The starting design is a 94-residue helical minibinder set against a dihydrodipicolinate reductase N-terminal domain-containing protein from a marine sediment metagenome. Its third helix lies along a largely hydrophobic surface of the target, with the first and fourth helices touching on either side. No experimental data stand behind the structures or binding outcomes here; all are computed.

Target: MKRKIKVILWGLGNMGSIIAKELFKKERVEIVGAIARRKEKEGKDLGRLLNFDKELGIRVTNDAKSLFETTETDILLHCTTSFVEQVYHQIKLALEKRINVITIAEEMYNPWIKNQELAEKIDNLAKINNVTVLGTGINPAFSIILS

Starting design: QSEIEKIFDEFLKEMDDVDDENDEEIADIFEKAMRKMLKAYKKLKKKKPKEKKKVMALMIIMLAFVFIEIISSKKAAKKMSKKFNKYTKKLKKQ

This is the structural model for those sequences.
């Protein structure tokens, strides 16, 4: 029997919420944490935020660093819409904790074309930490950065 | 049940049945599902923004499932990267 994949969600907007709802249907996946920037979401149960009929026991935090340090995690699903510098910082934080990243941030759609310096920084961090970053962007074209 | 949900359910069934060390079949299952999702996405482009977001979310989830298999095997990760690069080049030419 395959072990469950432990996932943290960062970003609970429209896309992040849709992903979370679909992931809860999957036995292979365990959501172990959720990160949101808005204060009205902090401390609330993820199940209540998703309008489930029960609490899921997953408390939303705005402190990603503390969550990564205290929670065993395989993949960060990164669904924020932040500025380029904040996207880099958010991804860097996860990579430094040896967490693999899948991101829909627009800055990660074509980093090798639009921002070669960003792509090289992320590639180096992924290699050093032996993890993988996958950027999908808005269009369903994507790139894979492998260690 | 919508067309995109049928595509996703078929993908999950095939991923449940596949040998997790058969990286060529895993890549083929993903490529088939991705192609079908992109075709469905084109049909929705102009008129159904909510369904477009659902297609994108389902494609991201499909990536997560394949990604899970990739991080468990360096051999699978290398082969999948080659297939993704070819697929990405075709999308950019369109």
């Amino acid at each position: 029997m395959k072990r469950k994949i432990k996932v943290i969600l960062w970003g609970l907007g429209n896309m992040g919420s849709i992903i979370a709802k679909e992931l809860f249907k999957k036995e292979r996946v365990e959501i172990v944490g959720a990160i949101a920037r808005r204060k009205e979401k902090e401390g609330k149960d993820l199940g209540r935020l998703l309008n489930f009929d029960k609490e899921l026991g997953i408390r939303v935090t705005n402190d990603a660093k503390s969550l990564f340090e205290t929670t065993e995690t395989d993949i960060l699903l990164h669904c924020t819409t932040s500025f380029v510098e904040q996207v880099y910082h958010q991804i860097k934080l996860a990579l430094e904790k040896r967490i693999n990243v899948i991101t829909i941030a627009e800055e990660m759609y074509n980093p090798w074309i639009k921002n070669q310096e960003l792509a090289e920084k992320i590639d180096n961090l992924a290699k050093i930490n032996n993890v993988t970053v996958l950027g999908t962007g808005i269009n369903p074209a994507f790139s894979i950065i492998l260690s | 049940q919508s067309e995109i949900e049928k595509i996703f359910d078929e993908f999950l069934k095939e991923m449940d049945d596949v040998d997790d060390e058969n990286d060529e079949e895993i890549a083929d299952i993903f490529e088939k599902a991705m192609r079908k999702m992109l075709k469905a996405y084109k049909k929705l482009k102009k008129k159904k923004p909510k369904e477009k977001k659902k297609v994108m979310a389902l494609m991201i989830i499909m990536l997560a499932f394949v990604f899970i298999e990739i991080i468990s095997s360096k051999k699978a990760a290398k082969k999948m990267s080659k297939k993704f690069n070819k697929y990405t080049k075709k999308l950019k030419k369109q």

On helix 3, the binder's Ala57, Ile60 and Ile61 gather around the target's Ile19, while Phe67 and Ile68 cover the target's Ile75. Binder Glu69 forms salt bridges with the target's Lys2 and Arg28. Each step mutates the best design so far, the incumbent, and is compared with it.

What happens with Ile60 to Leu and Ser81 to Asn? Ile60, on helix 3, rests against the target's Ile19 and Ile104, and Ser81, on helix 4, against its Leu146.

Prediction: Binding is expected to stay about the same, so the starting design remains the incumbent. Leu60 keeps both partners and adds the target's Ile102, while Asn81 shifts to its Leu134. Packing on the target's Met15 and Phe142 slips elsewhere, so gains and losses may cancel.

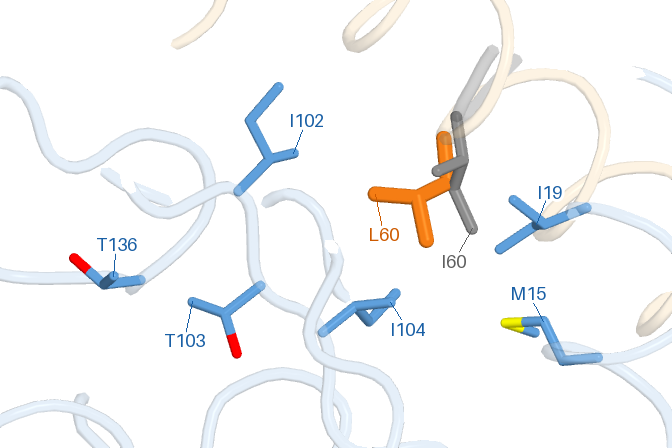
Ile60 to Leu near the target's Ile19, Ile102 and Ile104, with the old side chain gray, the new one orange and target residues blue. Here and below, any dashes link polar atoms that lie close in one sampled model; the text goes by what most predictions agree on, which may be fewer bonds.

How do Ile71 to Lys and Lys89 to Asn fare? Ile71, in a loop, only grazes the target's Asn100, and Lys89, on helix 4, has no lasting contact.

Prediction: The pair is predicted to improve binding, and both mutations are carried forward. Neither new residue holds a steady contact, so the cause is unclear. Elsewhere, binder Leu63 gains the target's Ile102, Phe84 trades the target's Phe142 for Thr136, and Lys92 hydrogen-bonds to the backbone of the target's Gly137.

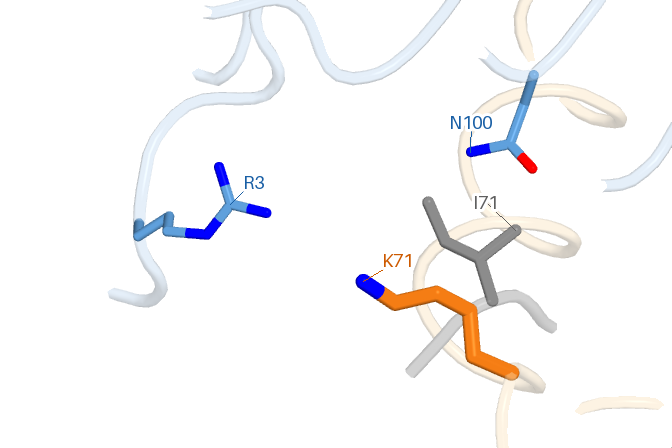
Ile71 to Lys, shown with the target's Arg3 and Asn100.

What about Met56 to Phe alone? This helix 3 methionine just brushes the target's Met15.

Prediction: The design is more likely to bind, by the model, and becomes the incumbent. Phe56 packs against the target's Ile138, although binder Lys92 loses its hydrogen bond. A broad, rigid ring probably covers this hydrophobic spot better than a flexible methionine.

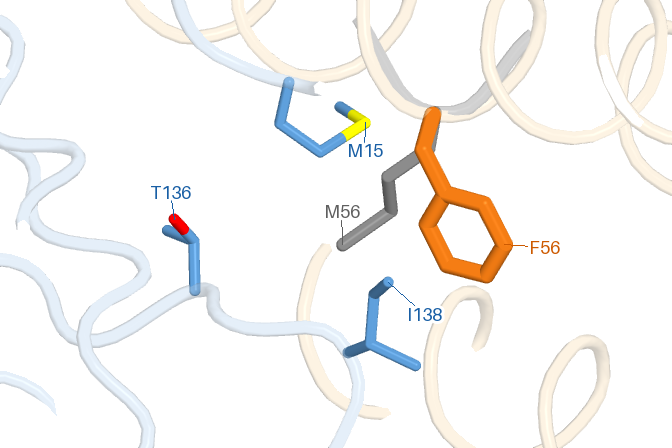
Met56 to Phe beside the target's Met15, Thr136 and Ile138.

What comes of Phe65 to Asn with Phe84 to Tyr? Phe65, on helix 3, lies against the target's Ile5, Arg28 and Val29, and Phe84, on helix 4, against its Thr136.

Prediction: These mutations are expected to hurt binding badly and are dropped. Tyr84 still meets the target's Thr136, but Asn65 keeps only Ile5. A small polar amide is probably a poor cover for this greasy patch, though the tyrosine's hydroxyl could share the blame.

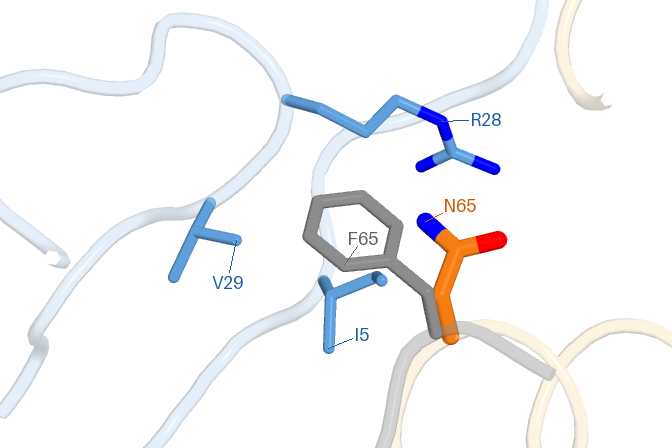
Phe65 to Asn, with the target's Ile5, Arg28 and Val29.

Where do Lys53 to Asn and Phe67 to Leu lead, both on helix 3? Lys53 touches the target's Asn14, Met15 and Ile18, while Phe67 now sits on its Thr132 and Leu134.

Prediction: Together they are expected to help, giving a new incumbent. Asn53 retains the target's Met15 and Ile18, and Leu67 keeps both partners while adding its Ile102. Leucine may nestle more closely against these strands, but neither mutation is tested alone. The gain comes despite a lost salt bridge between binder Lys54 and the target's Glu22.

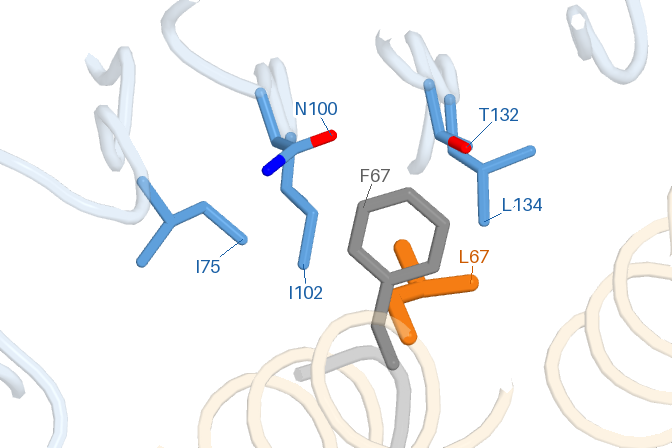
Phe67 to Leu among the target's Ile102, Thr132 and Leu134.

How does helix 4 take Ser81 to Asp and Asn89 to Asp? Ser81 now leans on the target's Leu134, and Asn89 skims its Ile138.

Prediction: This version is less likely to bind, by the model, and the incumbent stands. Asp81 keeps the target's Leu134 and adds a hydrogen bond to its Ser143, while Asp89 only grazes its Gly137. Placing charges beside hydrophobic surface may cost more than the hydrogen bond repays.

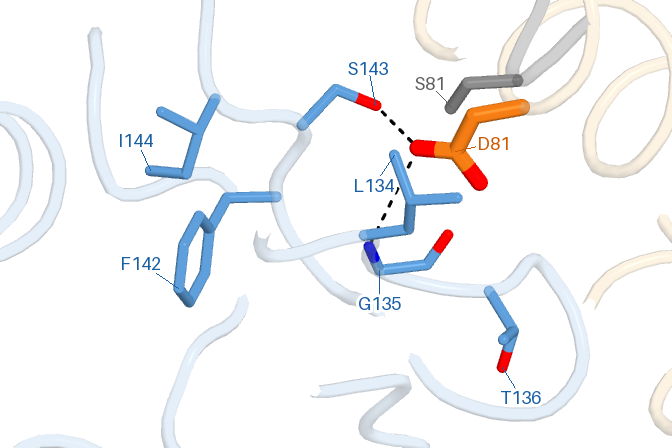
Ser81 to Asp near the target's Leu134 and Ser143.

What follows from Asp9 to Trp and Lys75 to Gln? Asp9, on helix 1, forms a salt bridge with the target's Lys26, whereas Lys75, on helix 4, has no steady partner.

Prediction: The pair is predicted to impair binding and is set aside. Neither replacement makes a lasting contact. The likeliest cost is a salt bridge given up for nothing in return.

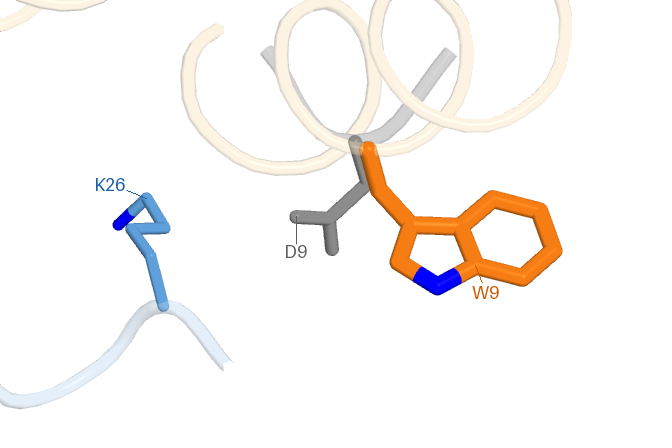
Asp9 to Trp, shown with the target's Lys26.

And Leu12 to Val with Phe65 to Leu? Leu12, on helix 1, hardly reaches the target's Lys26, and Phe65 still covers its Ile5, Arg28 and Val29.

Prediction: Binding is predicted to improve, and both mutations join the incumbent. Val12 packs on the target's Arg28, and Leu65 holds its Ile5 and Arg28. Binder Asp16 gains the target's Met1 and a hydrogen bond to its Lys2 backbone, although binder Asp9 loses its salt bridge. The smaller side chains may let helix 1 settle closer, with leucine supplying the hydrophobic cover that asparagine could not.

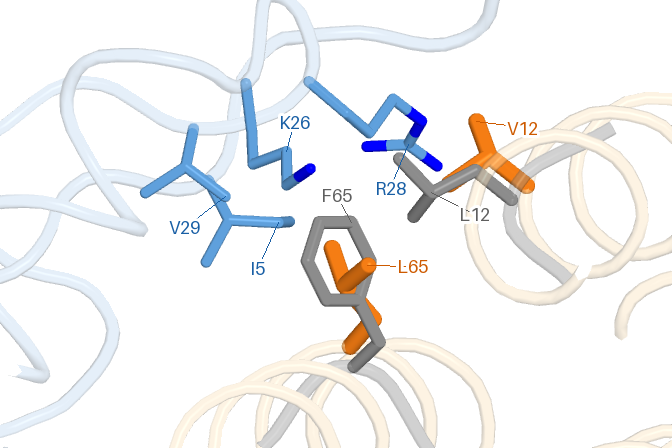
Phe65 to Leu and Leu12 to Val around the target's Ile5, Lys26, Arg28 and Val29.

What do Asp20 to Glu and Leu63 to Gln do? Asp20, in a loop, now has no steady contact, and Leu63, on helix 3, lies on the target's Ile102 and Leu134.

Prediction: They are expected to hurt, so neither is kept. Glu20 just brushes the target's Lys2. Gln63 has the same neighbours as leucine, but probably pays for burying a polar amide against them. Binder Asp16 also loses its backbone hydrogen bond to the target.

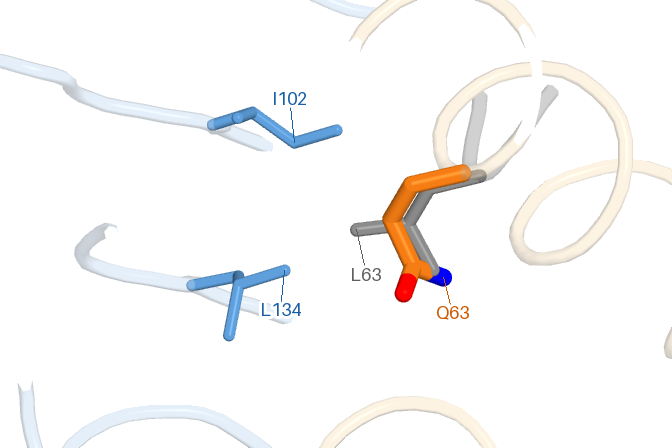
Leu63 to Gln against the target's Ile102 and Leu134.

What is the effect of Leu58 to Trp and Lys92 to Tyr? Leu58, on helix 3, touches the target's Glu22, and Lys92, on helix 4, its Ile138.

Prediction: The design is far less likely to bind, by the model, and is discarded. Trp58 hydrogen-bonds to the target's Glu22 and reaches its Lys26, while Tyr92 stays on Ile138. However, binder Asp16 and Val18 both lose hydrogen bonds to the target's Lys2, suggesting that the added bulk shifts the binder's seating.

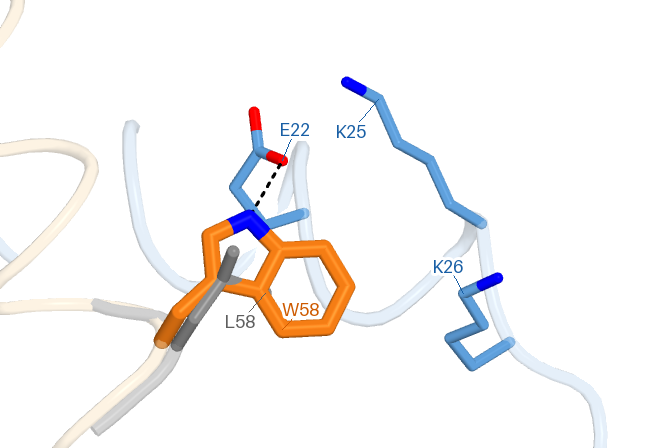
Leu58 to Trp beside the target's Glu22, Lys25 and Lys26.

How about Glu5 to Met and Ala64 to Ser? Glu5, on helix 1, sits near the like charge of the target's Glu22, and Ala64, on helix 3, rests on its Ile75.

Prediction: The combination is predicted to impair binding, leaving the incumbent in place. Met5 removes the charge clash but scarcely touches the target. Ser64 only grazes the target's Ile5, Ile75, Leu77 and Ile102, a nonpolar cluster that probably suits a hydroxyl poorly.

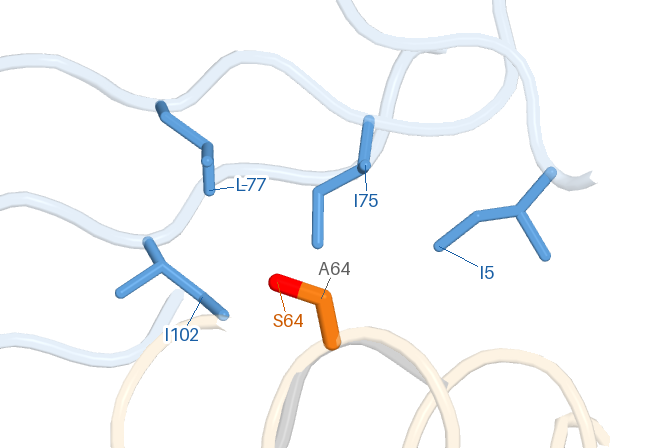
Ala64 to Ser amid the target's Ile5, Ile75, Leu77 and Ile102.

What does Ala57 to Phe do by itself? This helix 3 alanine sits against the target's Ile18 and Ile19.

Prediction: It is expected to hurt severely and is not kept. Phe57 adds the target's Met15 and Ile104, yet binder Asn53 loses Met15, and binder Asp16 loses its packing on the target's Met1 and its backbone hydrogen bond. The ring probably props the binder away where alanine allows a close fit.

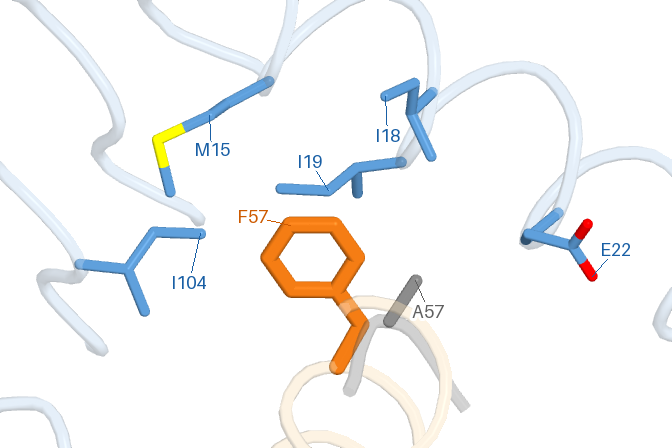
Ala57 to Phe, with the target's Met15, Ile18, Ile19 and Ile104.

What results from Asp16 to Phe and Glu69 to Gln? Asp16, on helix 1, touches the target's Met1, hydrogen-bonds to its Lys2 backbone and pairs with its Arg28. Glu69, on helix 3, forms a salt bridge with its Lys2.

Prediction: By the model, this variant is less likely to bind, and the incumbent stays. Phe16 keeps only the target's Met1, and Gln69 barely reaches its Lys2. Both salt bridges vanish, suggesting that this positively charged edge prefers acidic partners.

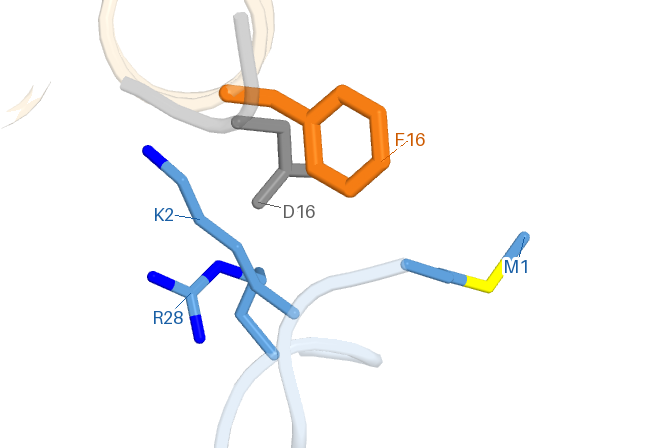
Asp16 to Phe near the target's Met1, Lys2 and Arg28.

What happens with Lys74 to Ser? This helix 4 lysine lies against the target's Ser147.

Prediction: Little change in binding is expected, and the incumbent keeps its lysine. Ser74 has no steady contact, so the original one seems to contribute little.

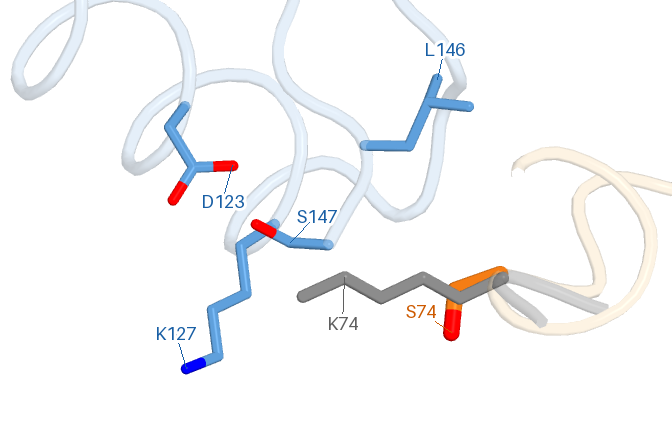
Lys74 to Ser, shown with the target's Lys127, Leu146 and Ser147.

How do Phe56 to Trp and Ile61 to Glu play out on helix 3? Phe56 now covers the target's Met15, Ile104 and Ile138, and Ile61 its Glu22 and Leu23.

Prediction: They are predicted to impair binding sharply, and both are dropped. Trp56 retains only the target's Met15, while Glu61 lies against its Leu23, Lys26 and Val29. An ill-fitting ring, a charge on hydrophobic surface, or both could be responsible.

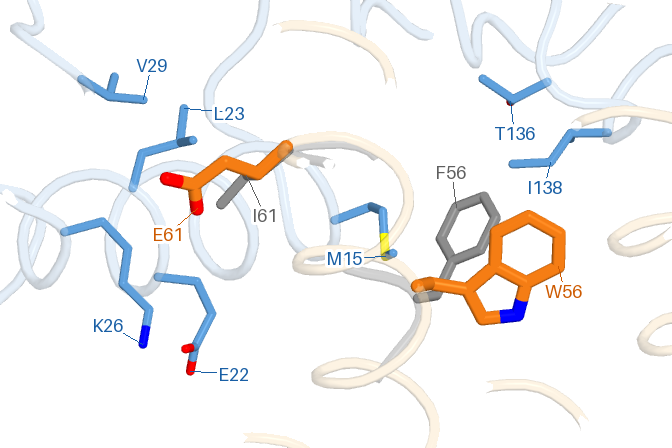
Ile61 to Glu and Phe56 to Trp, with the target's Met15, Leu23, Lys26, Val29 and Ile138.

The best design overall carries Leu12 to Val, Lys53 to Asn, Met56 to Phe, Phe65 to Leu, Phe67 to Leu, Ile71 to Lys and Lys89 to Asn. The model is confident in its interface and rates it far more likely to bind than the start.

Final design: QSEIEKIFDEFVKEMDDVDDENDEEIADIFEKAMRKMLKAYKKLKKKKPKEKNKVFALMIIMLALVLIEIKSSKKAAKKMSKKFNKYTNKLKKQ

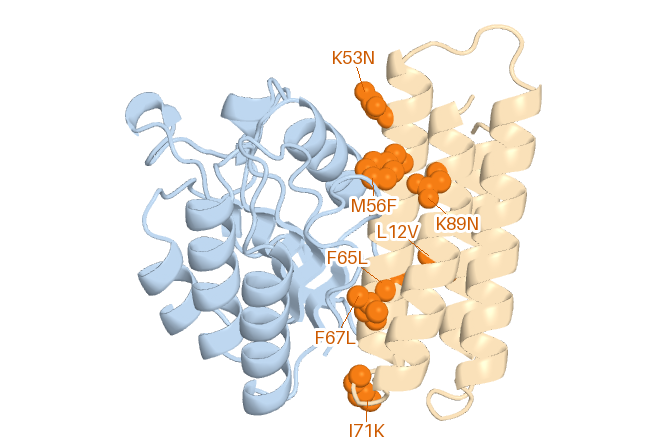
The final complex, with the target pale blue, the binder pale orange and side chains that differ from the start as orange spheres.

For this target, the predictions favor a closely fitted, hydrophobic helix 3. The clearest evidence, from single mutations, is for phenylalanine at binder position 56, over the target's Met15, Ile104 and Ile138, and a small alanine at 57, against its Ile18 and Ile19. Paired mutations point to isoleucine at binder position 61, alanine at 64 and leucines at 63, 65 and 67, covering the target's Leu23, Ile75, Ile5, Ile102 and Leu134. At the edge, they favor binder Asp16 and Glu69 opposite the target's Arg28 and Lys2.

The predictions discourage polar or charged side chains at binder positions 61, 63, 64 and 65, and large rings at 57 and probably 58. Extra contacts at one position are a poor guide when the binder loses its hold elsewhere.